Scientist: A glutamate on one of the target's strands sits among hydrogen-bonding side chains from the binder, a nanobody. The target is a bacterial PqqD family protein.

Its sequence is: MTRPRYVARSTAIAARALGEETMVMSATNSMLFTLDEIASVIWESADGVTPLEQIVADKICTQYDVTLDVALQDAEALVKGLAEHGILLLSDEPLAFSGRSHKETP

The starting nanobody, numbered sequentially, is: DVQLVESGGGLVQAGGSLRVSCAASGRTLSNFVMGWFRQAPGKEREFVAAILWRSGSAYYADSVKGRFTISRDSAKNTVYLQMNSLKPEDTAVYYCAAIEMINGWAELSDGSFDYWGQGTQVTVSS

In silico complex, binder last:
Amino acid sequence: MTRPRYVARSTAIAARALGEETMVMSATNSMLFTLDEIASVIWESADGVTPLEQIVADKICTQYDVTLDVALQDAEALVKGLAEHGILLLSDEPLAFSGRSHKETP
Amino acid sequence: DVQLVESGGGLVQAGGSLRVSCAASGRTLSNFVMGWFRQAPGKEREFVAAILWRSGSAYYADSVKGRFTISRDSAKNTVYLQMNSLKPEDTAVYYCAAIEMINGWAELSDGSFDYWGQGTQVTVSS
Repeated sequence: MTRPRYVARSTAIAARALGEETMVMSATNSMLFTLDEIASVIWESADGVTPLEQIVADKICTQYDVTLDVALQDAEALVKGLAEHGILLLSDEPLAFSGRSHKETP
Repeated sequence: DVQLVESGGGLVQAGGSLRVSCAASGRTLSNFVMGWFRQAPGKEREFVAAILWRSGSAYYADSVKGRFTISRDSAKNTVYLQMNSLKPEDTAVYYCAAIEMINGWAELSDGSFDYWGQGTQVTVSS
């Protein structure tokens, strides 16, 4: 995947905010990751259905003095790295969550 | 390009306290995670504690929570590990380590840290 469109937090993790930063633990192998302030904003916005470009435009470029092109390139590198470690999920299409496949929950 | 020098190791009795220090030089640390690892004889090197330089946020292995405190002194470019209520199983060579946060994150594992000190021996006697 060269340019992911959607990102979601993995369900196999535990996360805790520490001020403006985030600690993430993989439940699978107990590895610990620390995310800085900007990475934490993207992490908190990763709902699987908002395009990454929209997250960056709405949450990063509005709060920080950075162009969309630069911020998106940085965000893509960030999310690819975290996905390689199994703490984010990336997709070219919206990621399904429980109950979103056009059928009613029983 | 980051040099790390540990000091302060030694022999201490169980229940005692010891502080080890790690002096850093070569680069500005503002975007770094600094950490302590330890290796007991015949065991793999394991994570002990880490601190984000900019914020001072600290992380600990479960085995040391409540007993060990990591801190930093920005003016001295130095990281400390205060070790209280020491147990014989804390006996190890303690290594200072550093990693620059690239793309806004870092993994807190042995294989992820790029810069390492030579280590300082801590021995806890019964």

How do they meet?

Colleague: Every structure and effect here is computed, not measured, with outcomes reflecting how a predicted interface is rated. That glutamate, Glu21, hydrogen-bonds to the binder's Ser55 and Ser57 in CDR2. In CDR3, binder residues Gly104, Ala106 and Leu108 make backbone hydrogen bonds with target Asp36, Thr34 and Leu32, respectively. The binder's Trp105 lies between the target's strand residues Phe33 and Leu35 and its helical Leu78, Gly81, Leu82 and His85.

Scientist: What happens to the nanobody with S55Y and Y59H, both in CDR2?

Colleague: Predicted affinity is far lower. Originally, Ser55 bonds to target Glu21, while Tyr59 covers target Leu18, Met23 and Thr34 and hydrogen-bonds to that threonine. The mutant cannot be placed reliably, so its contacts are unknown, and either substitution could be responsible.

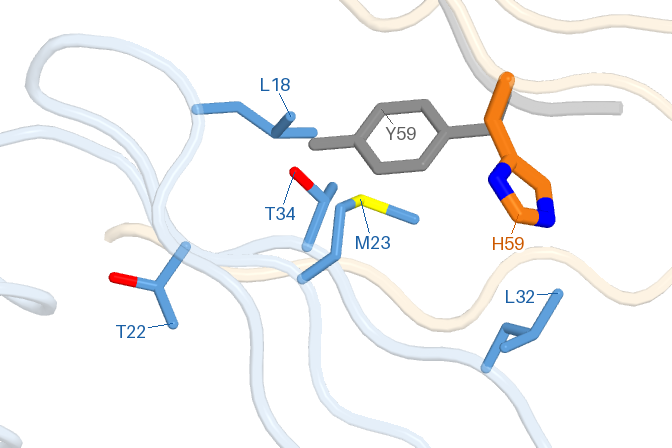
Y59H is shown by target Leu18, Met23 and Thr34, with the old side chain gray, the new one orange and target residues blue. Throughout, dashed lines are the polar contacts of just the one model drawn; the text goes by what most predictions agree on, which may be fewer bonds.

Scientist: And G104R with S109Y, in CDR3?

Colleague: The calculation strongly disfavors them. Gly104 has its backbone against target Asp36, and Ser109 only grazes target Met31. Both replacements add considerable bulk, but with no trustworthy arrangement for the mutant, crowding is only a guess.

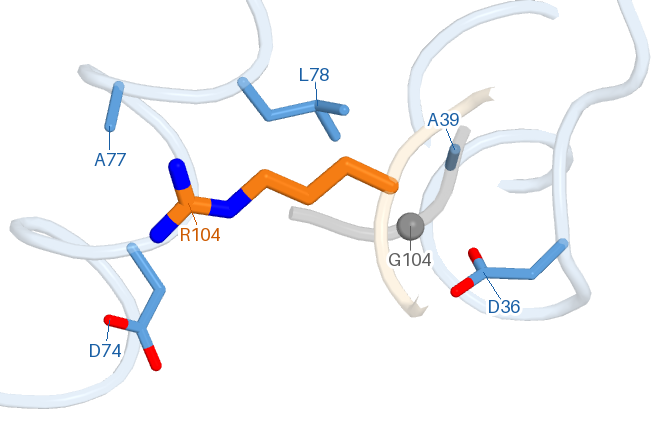
G104R is shown near target Asp36, Ala39 and Leu78.

Scientist: What about G104L alone?

Colleague: Predicted affinity drops sharply, and again the placement is uncertain. Glycine takes little room and allows backbone angles that other residues resist, which may suit its hydrogen bond with target Asp36.

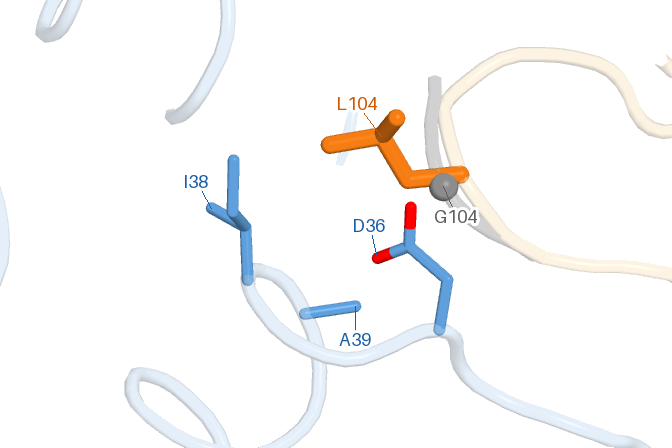
G104L appears beside target Asp36, Ile38 and Ala39.

Scientist: How does L108M do in CDR3?

Colleague: It is disfavored. Like the leucine, Met108 bonds to the backbone of target Leu32 and rests against that residue, and it also reaches target Thr34. The contacts don't explain the decline.

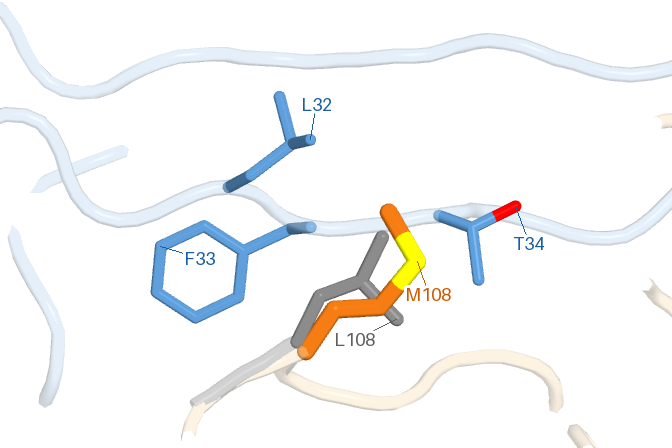
L108M is drawn with target Leu32, Phe33 and Thr34.

Scientist: Suppose G104Y comes with A106Y.

Colleague: Predicted affinity is much lower. The original small residues pair their backbones with target Asp36 and Thr34. Aromatic rings may be hard to fit so close to the target's main chain, though no dependable structure emerges to show it. The starting design remains the running best.

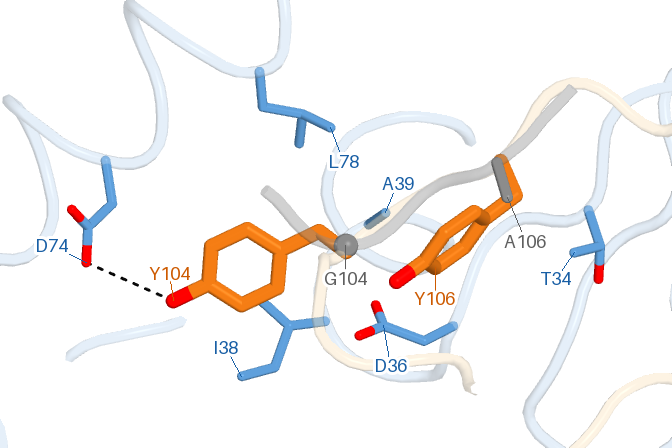
G104Y and A106Y are shown near target Thr34, Asp36 and Leu78.

Scientist: What of S57T in CDR2 with E107A in CDR3?

Colleague: Predicted affinity is higher, and this mutant becomes the running best. Thr57 keeps serine's hydrogen bond to target Glu21 and, with its extra methyl group, touches target Leu18. Ala107 gives up glutamate's hydrogen bond to target His85 but stays against target Met31 and Phe33. Added nonpolar contact could help, as could removing a charge from greasy surroundings, but the credit can't be divided.

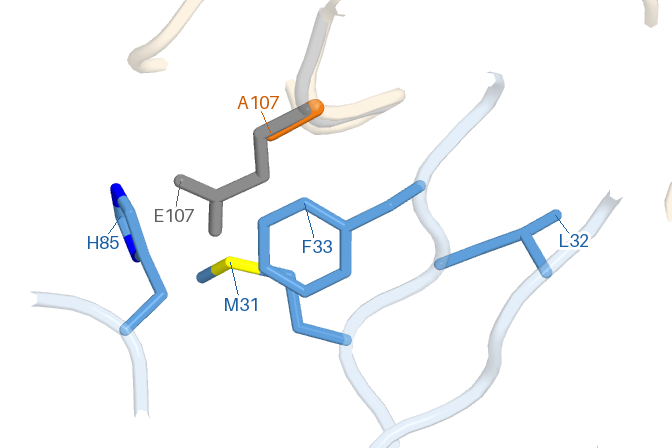
E107A is shown with target Met31, Phe33 and His85.

Scientist: From there, what do T57S and A107V do?

Colleague: The calculation disfavors the pair. Ser57 still bonds to target Glu21 but loses target Leu18, while Val107 meets the same target Met31 and Phe33 as alanine. The missing methyl could matter, or valine's branching might fit less comfortably.

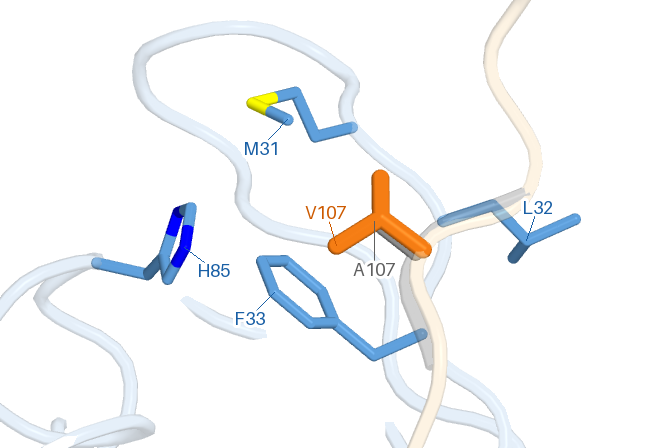
A107V is drawn among target Met31, Phe33 and His85.

Scientist: And N103L with L108H, both in CDR3?

Colleague: They are heavily disfavored. In the starting structure, Asn103 lies against target Ala77 and Leu78 on a helix, and Leu108 lies against target Leu32. A polar histidine may suit that leucine neighbor poorly, but the mutant's position is too uncertain to assign a cause.

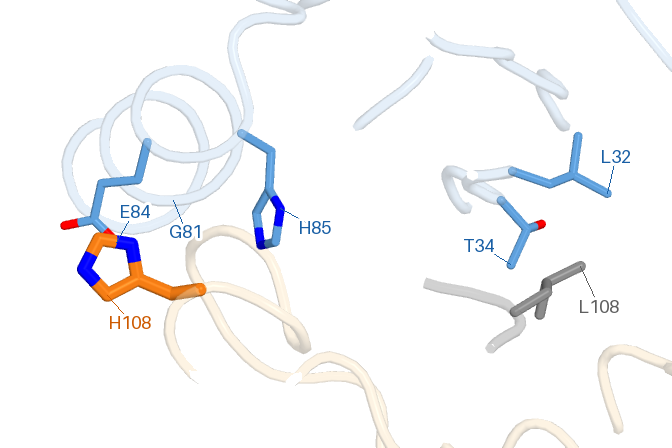
L108H, with the mutant laid onto the earlier design's pose, is shown near target Leu32 and Thr34.

Scientist: What does L52R do in CDR2?

Colleague: It is favored by the calculation. Leu52 touches target Glu21 and Thr34 but cannot answer the glutamate's charge. Arg52 forms a salt bridge with Glu21 and trades the Thr34 contact for target Asp36. A positive group between acidic residues is the likely benefit. Arg52 joins Thr57 and Ala107 in the running best.

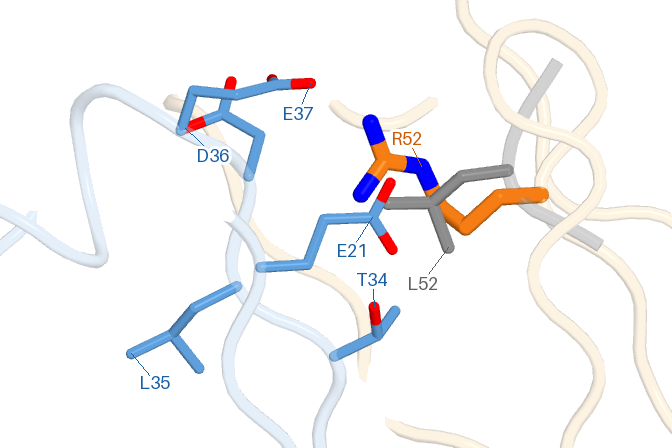
L52R is shown with target Glu21, Thr34 and Asp36.

Scientist: How about R52Q together with T57S?

Colleague: Predicted affinity is lower. Gln52 hydrogen-bonds to target Glu21 and Thr34, but the salt bridge and the target Asp36 contact are gone, and Ser57 loses target Leu18. The binder's Asn103 and Leu108 gain contacts without rescuing it. Neutral hydrogen bonds may be a poor exchange for a charge pair, though T57S could contribute too.

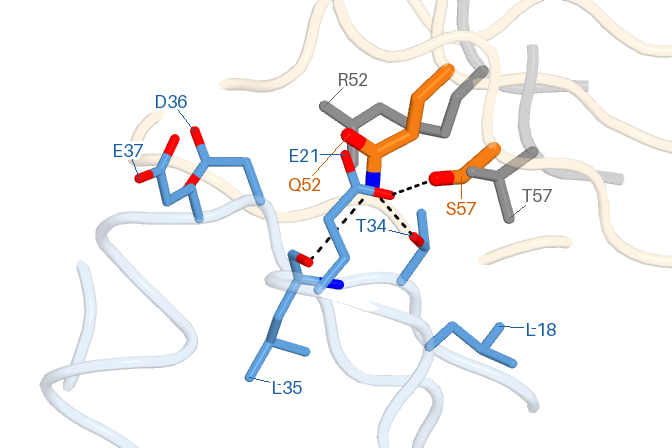
R52Q and T57S appear with target Leu18, Glu21, Thr34 and Asp36.

Scientist: What comes of M101H and G104K in CDR3?

Colleague: This mutant is disfavored. Met101 lies across target Thr34 and Asp36, whereas His101 merely brushes Asp36. Lys104 retains the backbone bond to Asp36 and adds contact with it and target Leu78, but forms no salt bridge. The binder's Lys65 also ends up near target Arg16, a like charge. Any of these shifts could be costly.

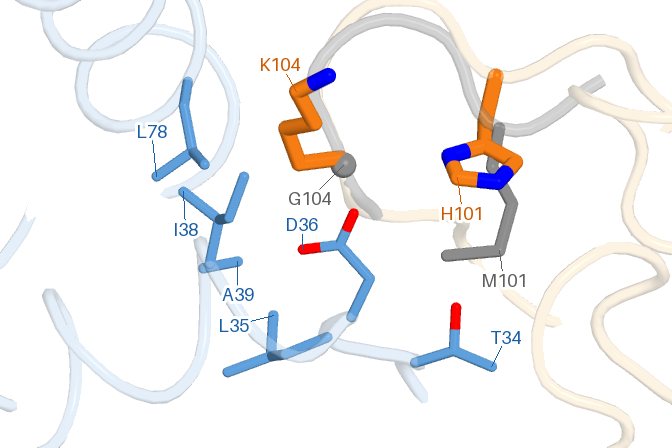
G104K and M101H are drawn with target Thr34, Asp36 and Leu78.

Scientist: And R52I by itself?

Colleague: Predicted affinity falls a long way. Ile52 touches only target Thr34, abandoning target Glu21 and Asp36, and the binder's Ser109 slips off target Met31. This supports a role for the salt bridge. Even the original leucine reaches Glu21, so shape probably matters as well as charge.

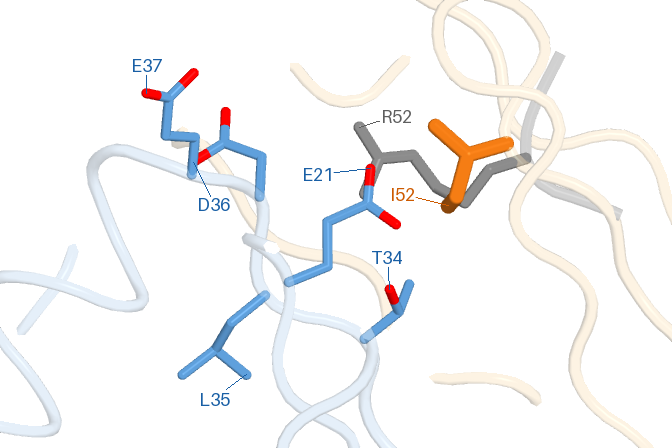
R52I is shown near target Glu21, Thr34 and Asp36.

Scientist: What about L108I?

Colleague: Predicted affinity is essentially unchanged, so the running best keeps leucine. Ile108 preserves the backbone bond and side-chain contact with target Leu32 and adds target Thr34. Elsewhere, the binder's Asn103 and Trp105 gain helix contacts while Ala107 and Ser109 lose target Met31, so gains and losses may cancel.

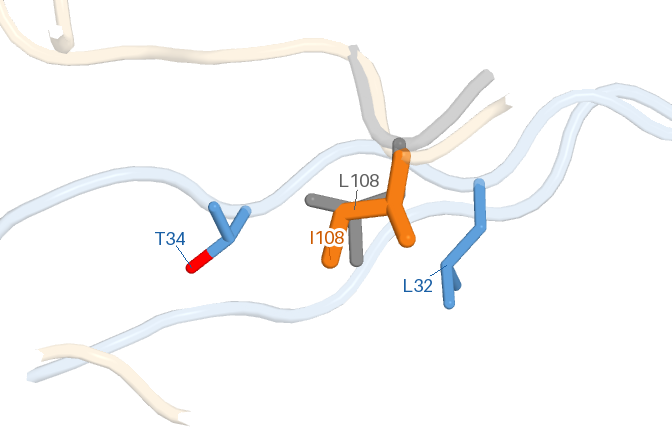
L108I appears beside target Leu32 and Thr34.

Scientist: How do R52E and W105Y fare?

Colleague: The calculation disfavors them by a wide margin. Glu52 hydrogen-bonds to target Thr34 but puts a negative charge beside target Glu21, where arginine offers attraction. Tyr105 keeps target Leu35, Gly81 and Leu82 and touches Leu78, yet loses tryptophan's contacts with Phe33 and His85. Repulsion and the smaller ring are both plausible causes.

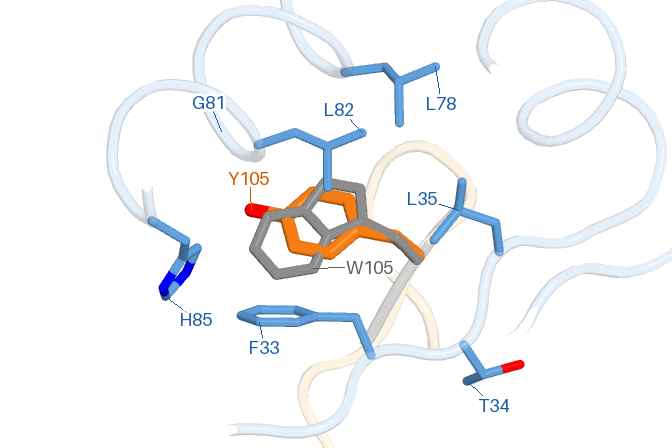
W105Y is shown among target Phe33, Leu35, Leu78, Leu82 and His85.

Scientist: And A106F with L108M?

Colleague: Predicted affinity is far lower. Both backbone bonds survive, and Phe106 now leans on target Thr34. However, the binder's Ser55 loses its hydrogen bond to target Glu21, Tyr59 loses its bond to Thr34, and Met101 leaves Thr34. The ring may displace its neighbors, although L108M is also disfavored alone in the starting design.

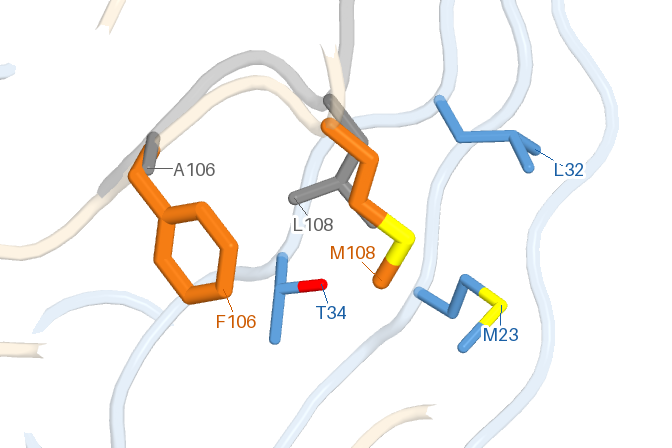
A106F and L108M are drawn with target Met23, Leu32 and Thr34.

Scientist: What does G104L do in the present running best?

Colleague: It lowers predicted affinity, and this time there is a structure to interpret. Leu104 keeps the backbone bond to target Asp36 and adds contact with target Asp36, Ile38 and Leu78, while the binder's Ala107 loses target Met31. The extra contact doesn't pay, perhaps because the loop sits best with glycine's flexibility.

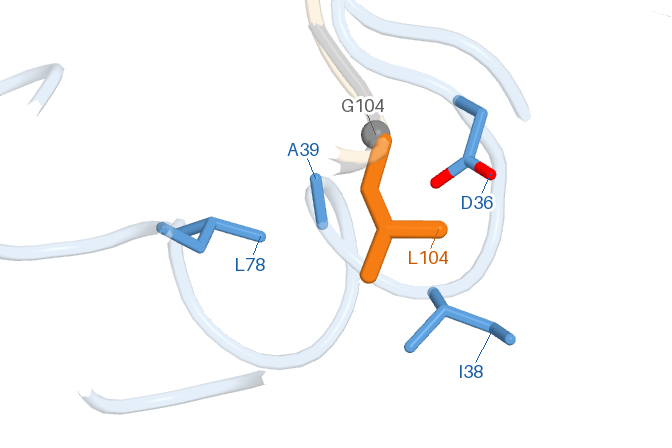
G104L is shown with target Asp36, Ile38 and Leu78.

Scientist: What about M101N with W105T?

Colleague: They are strongly disfavored. Asn101 loses target Thr34 and hardly reaches target Asp36. Thr105 touches target Leu35, Leu78 and Leu82 but not Phe33, Gly81 or His85, probably leaving the tryptophan's pocket underfilled. The binder's Tyr59 also loses its bond to Thr34. Neither substitution is tested alone, so their shares are unknown.

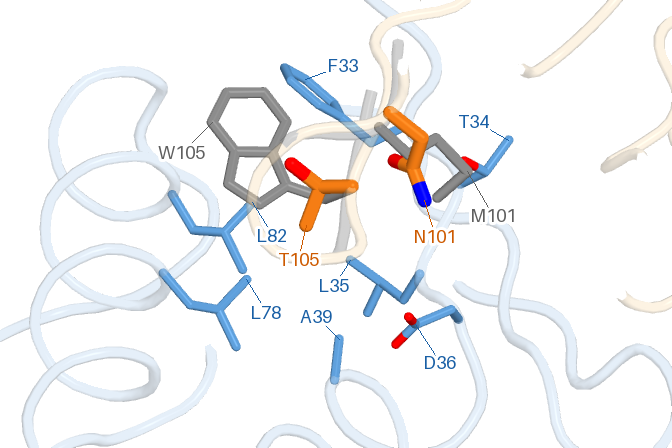
W105T and M101N appear with target Phe33, Thr34, Leu35, Asp36 and Leu82.

Scientist: Which design comes out best overall?

Colleague: The mutant carrying L52R, S57T and E107A. Its predicted affinity is far higher than the starting design's, and its interface is modelled with confidence.

Its sequence is: DVQLVESGGGLVQAGGSLRVSCAASGRTLSNFVMGWFRQAPGKEREFVAAIRWRSGTAYYADSVKGRFTISRDSAKNTVYLQMNSLKPEDTAVYYCAAIEMINGWAALSDGSFDYWGQGTQVTVSS

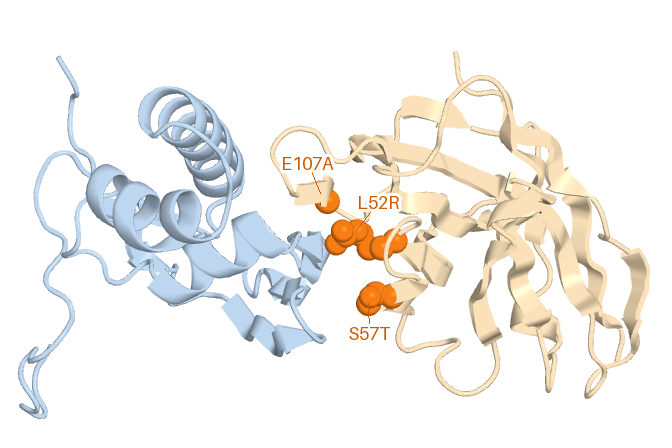
The whole final complex is shown with the target pale blue, the binder pale orange and side chains that differ from the start as orange spheres.

Scientist: So what does this target want from a binder?

Colleague: In CDR2, the predictions favor a long, positive side chain at 52, where arginine pairs with target Glu21 and touches target Asp36. That is the only gain traced to a single substitution. The binder's Ser55, Thr57 and Tyr59 surround Glu21 with hydroxyl groups, and Thr57 and Tyr59 also cover target Leu18.

In CDR3, they favor backbone pairing with target Asp36, Thr34 and Leu32, using glycine at 104, a small alanine at 106, and leucine or isoleucine at 108. The best design also has a large aromatic Trp105 between strand and helix, a flexible Met101 over target Thr34 and Asp36, and a small, uncharged Ala107 by target Met31 and Phe33. The preferences at 55, 57, 59, 101, 105, 106 and 107 are less certain, since they rest on paired substitutions.

The calculation argues against isoleucine at 52, methionine at 108 and bulk at 104, and more tentatively against negative charge at 52, a ring at 106 or anything smaller at 105. Extra contacts alone are no guarantee of higher predicted affinity.